# An antibody Fv against a bacterial helicase

The starting design was an antibody Fv, a pair of variable domains, modelled against a bacterial helicase sequence that may represent a single domain.

Target: MPKLNTFDVVIRTGARGPGAAPKWSINGFVVDFEQSKGGTGPGETFEGTANPGSFPHTLLIRGPESGAWDIEEARITYFTQGDQPYAVRLGAVTLDADADLNIWYERPQKVFDV

Starting design: VH: EVQLVESGGGLIQPGGSLRLSCAASGFSISRHLMSWVRQAPGKGLEWVSVITRTKVISYADSVKGRFTISRDNSKNTLYLQMSSLRAEDTAVYYCARFNDERNQYWGQGTMVTVSS VL: DIQMTQSPFTLSASVGDRVTITCRASQSGYAFLNWYQQKPGKAPKLLIYAYSHLQSGVPSRFSGSESGTDFTLTISSLQPEDFATYYCQQEHNLLFTFGQGTKVEIK

Co-folded model of the target and the binder:
């Protein structure tokens, strides 16, 4: 698996959202997004950039500490060492204090990303 | 209180088919990575299959093409459709909620015996 | 495919002993490695996820570490309730593999 230098997310919130910026994690280490804009409130779009600089085994967008986050769509762009960037789209999912989104397992293996 | 309850196990002849069910309560099955894991009597654990929140599915090589994982969100139930059963499929089958960095939950298992 | 080789298969120890169990991956690469405890007739219990992170409610005498393709579970001072079978489990690209198990028995 290639080294992941950076990833960008664009996440569109549906009916319910926490309002606060989400956290992400790689291989069990929880981190804040370094650069972000927008929000996670109802109908809002969150944009964030993360710089793991590591080899992902797990890569999570973490659910909020309270309440629900209805994600209608998440677009992730991966910047791997030695390869061209690629993007994926993940469909609807609801996160909460007990549920995260694994953007490494959940990425389509057969879908051509643009 | 989170519970996972497997059912549908039993005695079946080689080549036969069974459908295992796993009824979940205390959480929504659609929000979690769900897995089947089996253990032959006196043997170690063997992963069988997983379905993710967005319905990405994976199978162990030993069951690929013969087993199908699925879920019914309206019934909050995970399924394992098994076909072309072999003696080596004899095991206790566990339903599990696999979370990468959260608590896991396991059922008590259901026994499948494949014997002529 | 990645294979996990777990050692030893059986370990005899006394209460208070330091116990070390090893898993080795067949290929280099980063893997999400977990450790489970299983007692007879019971479902497995997750102890450690992502090499070294203790699951909630797991005693601090349990620890995990990683060096290259070698992963270890250590019990710093074995207690009577720790006599069980232990499994490592690896995930790579949504494929999961358990080690063969290590039975820890009373000496």
């Amino acid at each position: 698996m290639p080294k992941l230098n950076t990833f960008d997310v664009v996440i569109r919130t549906g009916a319910r959202g926490p309002g606060a910026a989400p956290k992400w994690s790689i291989n069990g280490f929880v981190v804040d997004f370094e650069q972000s804009k927008g929000g996670t409130g109802p109908g809002e779009t969150f944009e964030g950039t993360a710089n793991p600089g590591s080899f992902p085994h797990t890569l999570l967008i973490r659910g909020p500490e309270s309440g629900a986050w209805d994600i209608e769509e998440a677009r992730i762009t991966y910047f791997t060492q030695g390869d061209q960037p690629y993007a994926v789209r993940l469909g609807a999912v609801t996160l909460d204090a007990d549920a995260d989104l694994n953007i490494w397992y959940e990425r389509p293996q057969k879908v051509f990303d643009v | 209180e989170v519970q996972l309850v497997e059912s549908g196990g039993g005695l079946i002849q080689p080549g036969g088919s069974l459908r295992l069910s796993c009824a979940a309560s205390g959480f929504s099955i659609s929000r979690h990575l769900m897995s089947w894991v089996r253990q032959a009597p006196g043997k170690g654990l063997e992963w069988v299959s997983v379905i993710t929140r967005t319905k990405v599915i994976s199978y162990a090589d030993s069951v690929k093409g013969r087993f199908t994982i699925s879920r019914d969100n309206s019934k909050n139930t995970l399924y394992l459709q098994m076909s072309s059963l072999r003696a080596e499929d004899t095991a206790v089958y566990y339903c599990a909620r696999f979370n990468d960095e959260r608590n896991q939950y396991w059922g008590q298992g259901t026994m499948v015996t494949v014997s002529s | 495919d990645i294979q996990m080789t777990q050692s030893p298969f059986t370990l005899s120890a006394s209460v208070g002993d330091r116990v070390t169990i090893t898993c080795r991956a067949s290929q280099s690469g980063y893997a999400f490695l977990n450790w489970y405890q299983q007692k007879p007739g019971k479902a497995p219990k997750l102890l450690i996820y992502a090499y070294s992170h203790l699951q909630s409610g797991v005693p601090s005498r349990f620890s995990g570490s990683e060096s290259g393709t070698d992963f270890t579970l250590t019990i710093s001072s074995l207690q009577p309730e720790d006599f069980a079978t232990y499994y490592c489990q690896q995930e790579h690209n949504l494929l999961f593999t358990f080690g063969q198990g290590t039975k820890v028995e009373i000496k």

Numbering runs sequentially along each chain, not by an antibody convention. Heavy-chain CDR-H1 and CDR-H3 met the target's acidic loop from Asp96 to Asp100, while CDR-H2 gathered around target Glu106. The light chain rested on target residues including Phe55, His57 and Thr58, and both chains touched target Tyr105.

All structures here were generated by a model, and their effects on binding were computed rather than measured. Each step compared one mutation with the parent sequence, the best design up to that point.

## CDR-H3 and the acidic loop

Leucine in place of heavy-chain Arg102 was predicted to be strongly harmful. Although close to the like-charged target Arg62, the arginine had formed a salt bridge with target Asp100 and a hydrogen bond to the Ala97 backbone. Leucine's side chain can do neither, which may explain why the variant had no reliable pose.

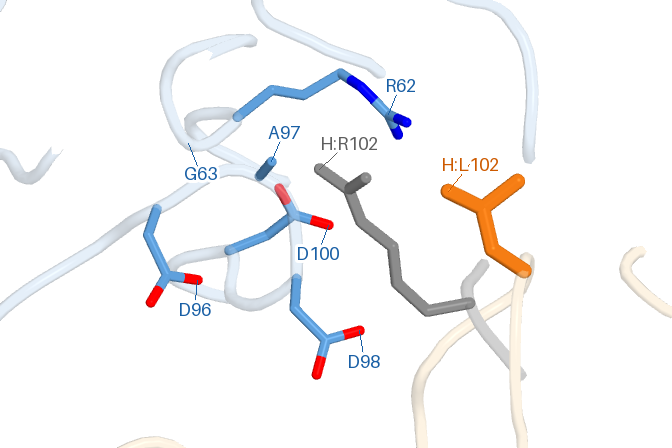
Leucine (orange) in place of heavy-chain Arg102 (gray), overlaid on the parent's pose near target Arg62, Ala97 and Asp100 (blue). These views use one predicted model apiece and draw its polar contacts as dashes; some don't hold up in repeat predictions, and the text doesn't count them.

The next step, isoleucine in place of heavy-chain Arg97, was predicted to be highly deleterious. The arginine had paired with target Asp98, and without it the complex could not be modelled with confidence. The acidic loop seemed to need positive partners.

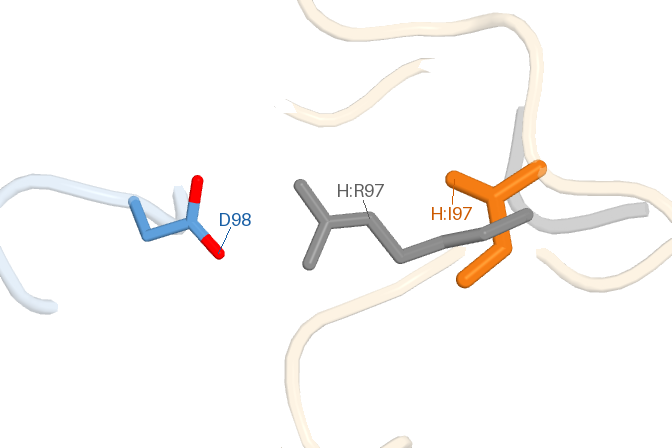
Isoleucine in place of heavy-chain Arg97, overlaid on the parent's pose beside target Asp98.

## CDR-H2 and CDR-H1

Leucine in place of heavy-chain Thr54 was predicted to be strongly beneficial, and joined the parent sequence. Threonine had touched only target Glu106. Leucine gave up a side-chain hydrogen bond to it, but kept the backbone bond and the packing while also reaching target Leu90 and Val93. Covering this hydrophobic patch probably outweighed the lost bond.

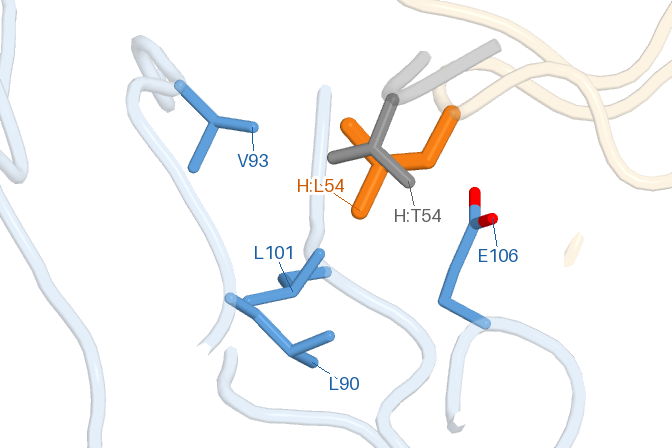
Leucine in place of heavy-chain Thr54, with target Leu90, Val93 and Glu106.

With asparagine in place of heavy-chain Arg31, the effect was predicted to be harmful. Arginine had lain against target Thr94 and formed a salt bridge with Asp96, whereas the short, neutral asparagine only grazed Ala99. Relief from the nearby positive charge of target Arg16 apparently did not compensate.

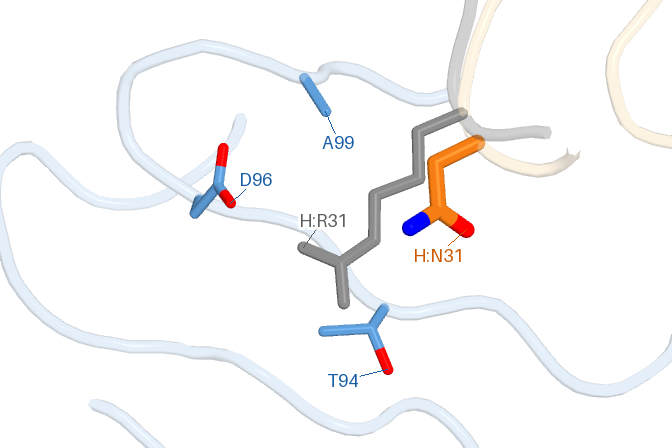
Asparagine in place of heavy-chain Arg31, with target Thr94, Asp96 and Ala99.

Tyrosine in place of heavy-chain His32 was predicted to be very harmful. Histidine had nestled against target Asp98 and Ala99, and the variant found no convincing pose. The larger ring may not have fitted against this loop.

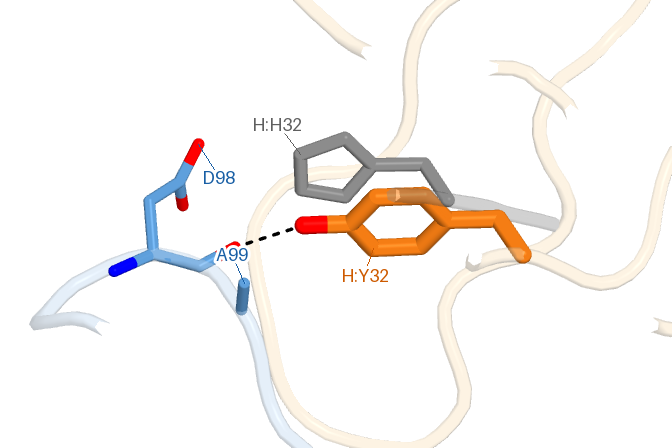
Tyrosine in place of heavy-chain His32, near target Asp98 and Ala99.

## The light-chain edge and the surface around target Tyr105

In CDR-L2, phenylalanine in place of light-chain His53 was predicted to be deleterious. Both rings lay against target Gly28 and Phe29, and heavy-chain Arg53 even gained a hydrogen bond to target Tyr105. The contacts did not explain this result.

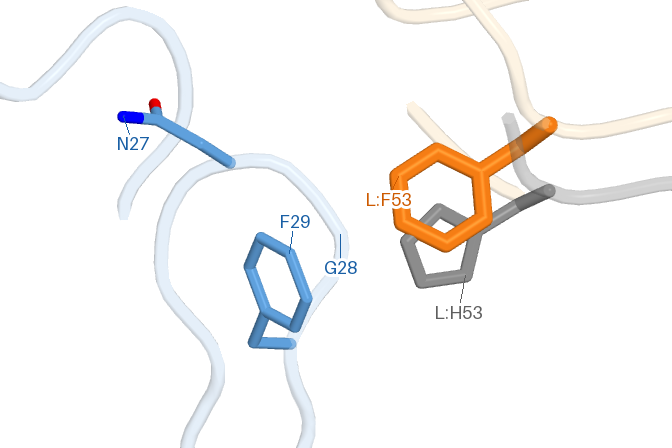
Phenylalanine in place of light-chain His53, with target Gly28 and Phe29.

Valine in place of heavy-chain Leu54 was predicted to be markedly harmful. It lost target Leu90 and Val93 and only brushed Glu106, while neighbouring heavy-chain Arg53 lost its backbone bond to that glutamate. Like the original threonine, valine is short and branches close to the backbone, suggesting that the patch required reach as well as hydrophobicity.

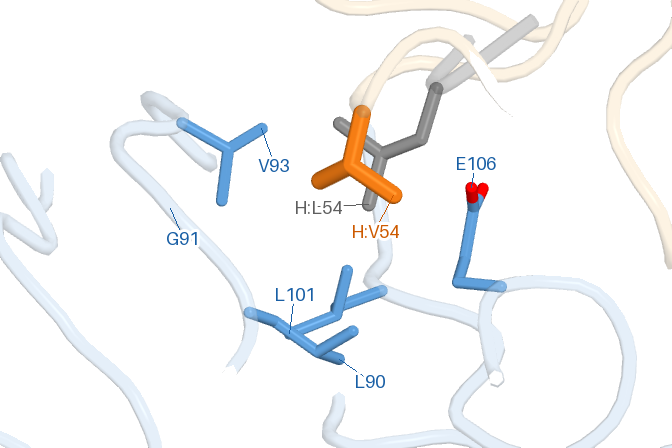
Valine in place of heavy-chain Leu54, with target Leu90, Val93 and Glu106.

Glycine in place of heavy-chain Leu33 was predicted to be strongly deleterious. Leucine had supported the ring of target Tyr105, whereas glycine made no lasting contact, and heavy-chain Thr52 slipped off that ring too. Removing the side chain probably left a gap and loosened the loop.

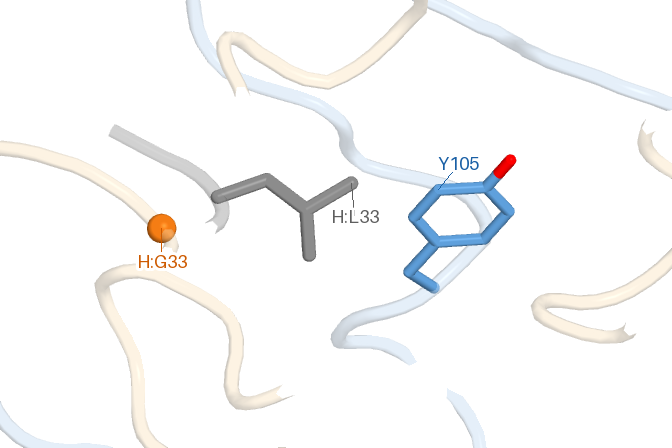
Glycine in place of heavy-chain Leu33, beside target Tyr105.

Tryptophan in place of heavy-chain Asp100 was predicted to be helpful, and this mutation was carried forward. Aspartate had touched target Leu60 and hydrogen-bonded to Tyr105; tryptophan only skimmed Thr58 and Tyr105. Meanwhile, light-chain Glu91 gained packing and a hydrogen bond with that tyrosine. The benefit may have come from this exchange of partners, or from removing a charge near an acidic surface, since the new ring itself touched so little.

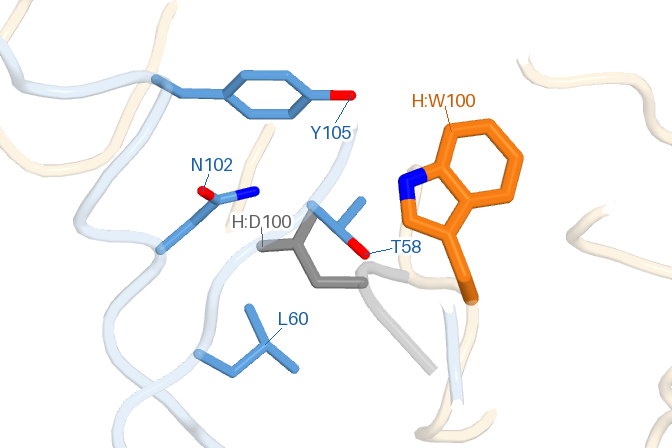
Tryptophan in place of heavy-chain Asp100, with target Thr58, Leu60 and Tyr105.

In CDR-L1, tyrosine in place of light-chain Phe32 was predicted to be very deleterious. Phenylalanine had spanned target Asn27, His57 and Thr58, but tyrosine kept only Thr58. Heavy-chain contacts with target Tyr105 and Glu106 also disappeared, so the added polar hydroxyl may have unsettled the wider fit.

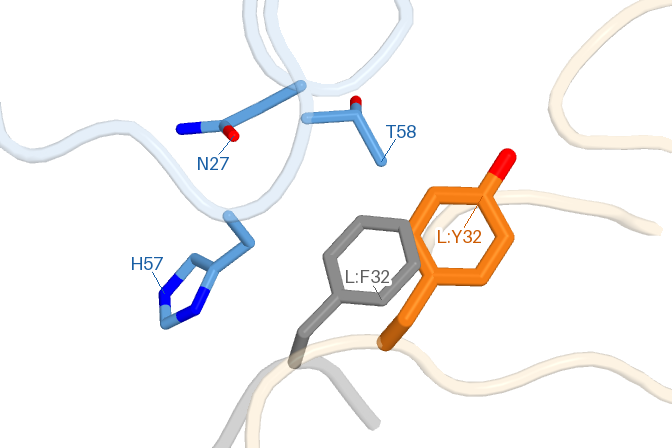
Tyrosine in place of light-chain Phe32, with target Asn27, His57 and Thr58.

## CDR-H2 and the strand beside it

Glutamine in place of heavy-chain Arg53 was predicted to be beneficial, and entered the parent sequence. By then, the arginine no longer had its initial salt bridge to target Glu106. Glutamine kept the packing on target Val93, the bond to the Asp100 backbone and its own backbone bond to Glu106. It traded a bond to the Thr94 backbone for contact with target Leu101. A neutral side chain plausibly suited this partly hydrophobic spot better than an unpaired charge.

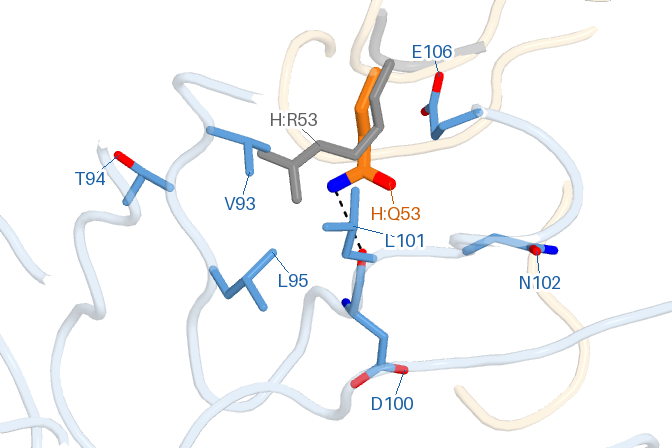
Glutamine in place of heavy-chain Arg53, with target Val93, Asp100, Leu101 and Glu106.

For aspartate in place of heavy-chain Leu54, the result was predicted to be highly harmful. Leucine had been covering target Leu90, Gly91 and Glu106, and no dependable pose emerged without it. Aspartate would bring a negative charge up against both a hydrophobic patch and a glutamate, a likely double penalty.

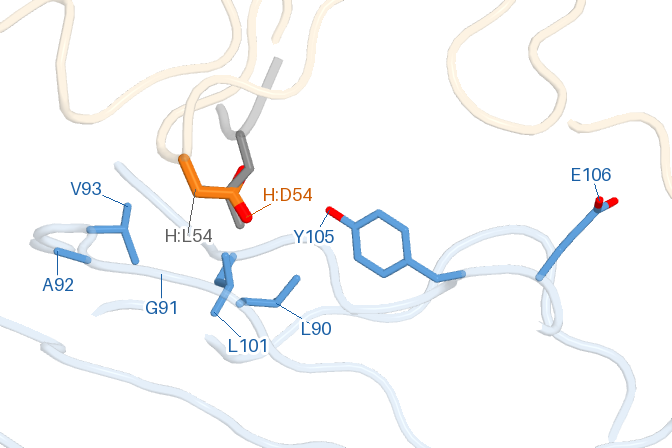
Aspartate in place of heavy-chain Leu54, near target Leu90, Gly91 and Glu106.

Asparagine in place of heavy-chain Val56 was predicted to be neutral. Packing against target Glu106 gave way to a hydrogen bond with the Tyr105 backbone, apparently an even trade. The parent sequence kept valine.

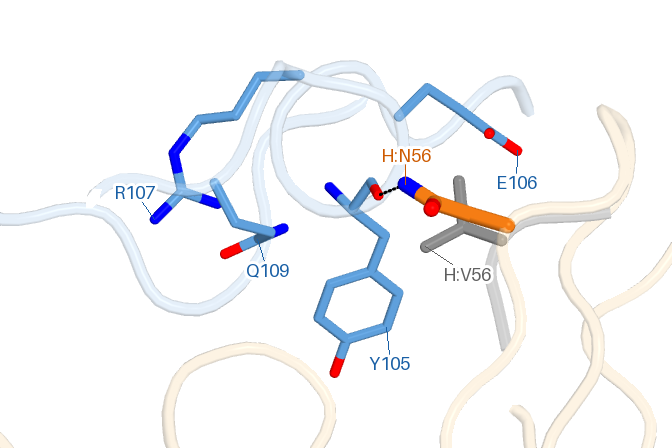
Asparagine in place of heavy-chain Val56, with target Tyr105 and Glu106.

## The light chain and CDR-H3 near target Gly28

Arginine in place of light-chain Phe32 was predicted to be harmful. It held on to target His57 and Thr58 but lost Asn27. Despite some new heavy-chain contacts, heavy-chain Leu33 came off target Tyr105, as it had in the tyrosine variant. Both results suggested that a plain nonpolar ring seated the two chains best.

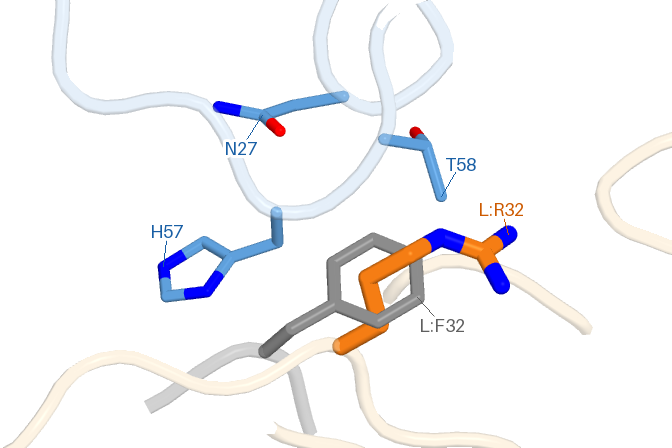
Arginine in place of light-chain Phe32, with target Asn27, His57 and Thr58.

Phenylalanine in place of heavy-chain Glu101 was predicted to be strongly deleterious. Glutamate had formed a salt bridge with target Arg62 and hydrogen bonds to Ser25 and the Gly28 backbone. The ring preserved only the packing on target Gly28 and Leu60, and the pose shifted, probably for want of those polar anchors.

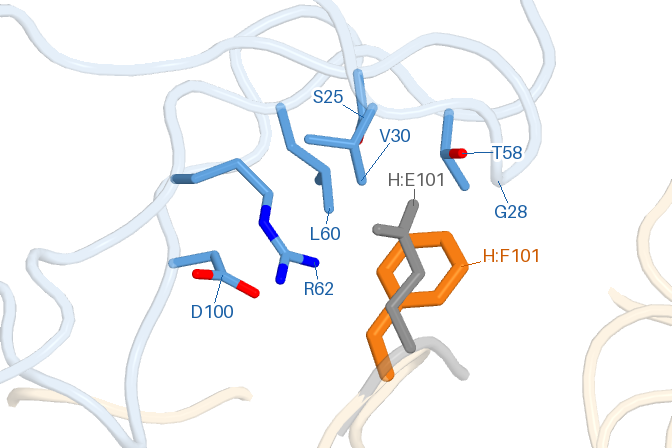
Phenylalanine in place of heavy-chain Glu101, with target Ser25, Gly28, Leu60 and Arg62.

Putting arginine in place of light-chain Tyr51 was predicted to be very harmful. Tyrosine had only grazed target His57, and arginine only grazed Phe29, so local contacts explained little. The antibody did shift, however, losing the contacts of heavy-chain Leu33 with target Tyr105 and heavy-chain Thr52 with target Glu106.

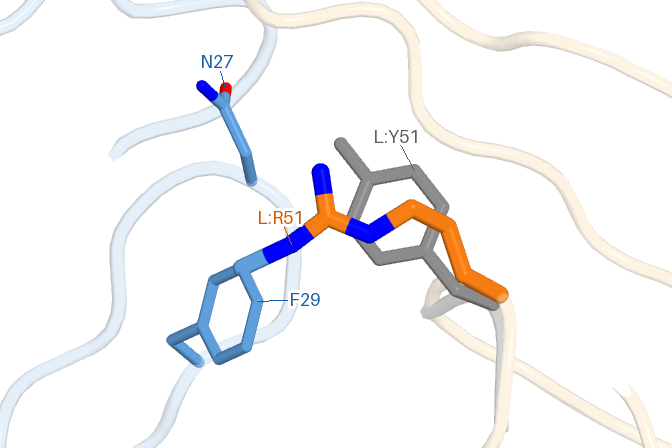
Arginine in place of light-chain Tyr51, with the parent overlaid on the new pose near target Asn27 and Phe29.

Leucine in place of heavy-chain Glu101 was predicted to be highly deleterious. Like phenylalanine, it rested on target Gly28 and Leu60 but lost the salt bridge and both hydrogen bonds. That a smaller nonpolar residue also fared so poorly pointed to missing polar chemistry rather than excess bulk.

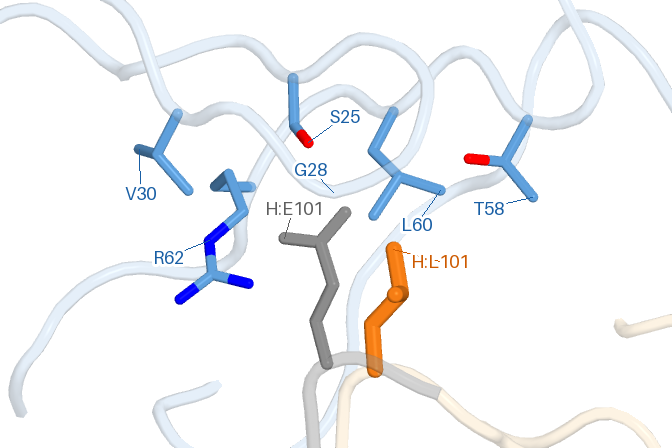
Leucine in place of heavy-chain Glu101, with target Ser25, Gly28, Leu60 and Arg62.

## The whole interface

The best design carried three heavy-chain mutations: glutamine in place of Arg53, leucine in place of Thr54 and tryptophan in place of Asp100. Its interface was modelled with confidence, and it was predicted to bind far better than the starting design.

Final design: VH: EVQLVESGGGLIQPGGSLRLSCAASGFSISRHLMSWVRQAPGKGLEWVSVITQLKVISYADSVKGRFTISRDNSKNTLYLQMSSLRAEDTAVYYCARFNWERNQYWGQGTMVTVSS VL: DIQMTQSPFTLSASVGDRVTITCRASQSGYAFLNWYQQKPGKAPKLLIYAYSHLQSGVPSRFSGSESGTDFTLTISSLQPEDFATYYCQQEHNLLFTFGQGTKVEIK

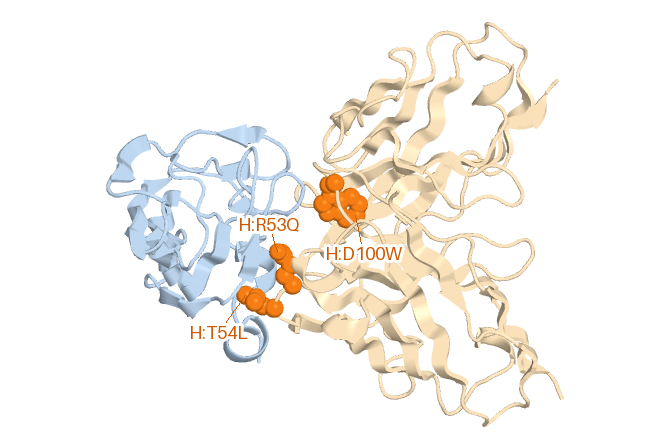
The final complex, with the target pale blue, the antibody pale orange and the mutated side chains as orange spheres.

The predictions favored keeping the salt bridges: heavy-chain Arg31, Arg97 and Arg102 facing target Asp96, Asp98 and Asp100, and heavy-chain Glu101 facing target Arg62. They also favored a hydrophobic side chain at heavy-chain 54 long enough to reach target Leu90, neutral glutamine at heavy-chain 53, and tryptophan over aspartate at heavy-chain 100. Heavy-chain Leu33 against target Tyr105 and light-chain Phe32 against target His57 and Thr58 supplied important packing, while heavy-chain 56 accepted either valine or asparagine.

The models argued against swapping salt bridges for uncharged residues, shortening heavy-chain 33, or putting a short or acidic residue at heavy-chain 54. They likewise disfavored larger rings in place of heavy-chain His32 and light-chain His53, polar groups at light-chain 32, and arginine in place of light-chain Tyr51.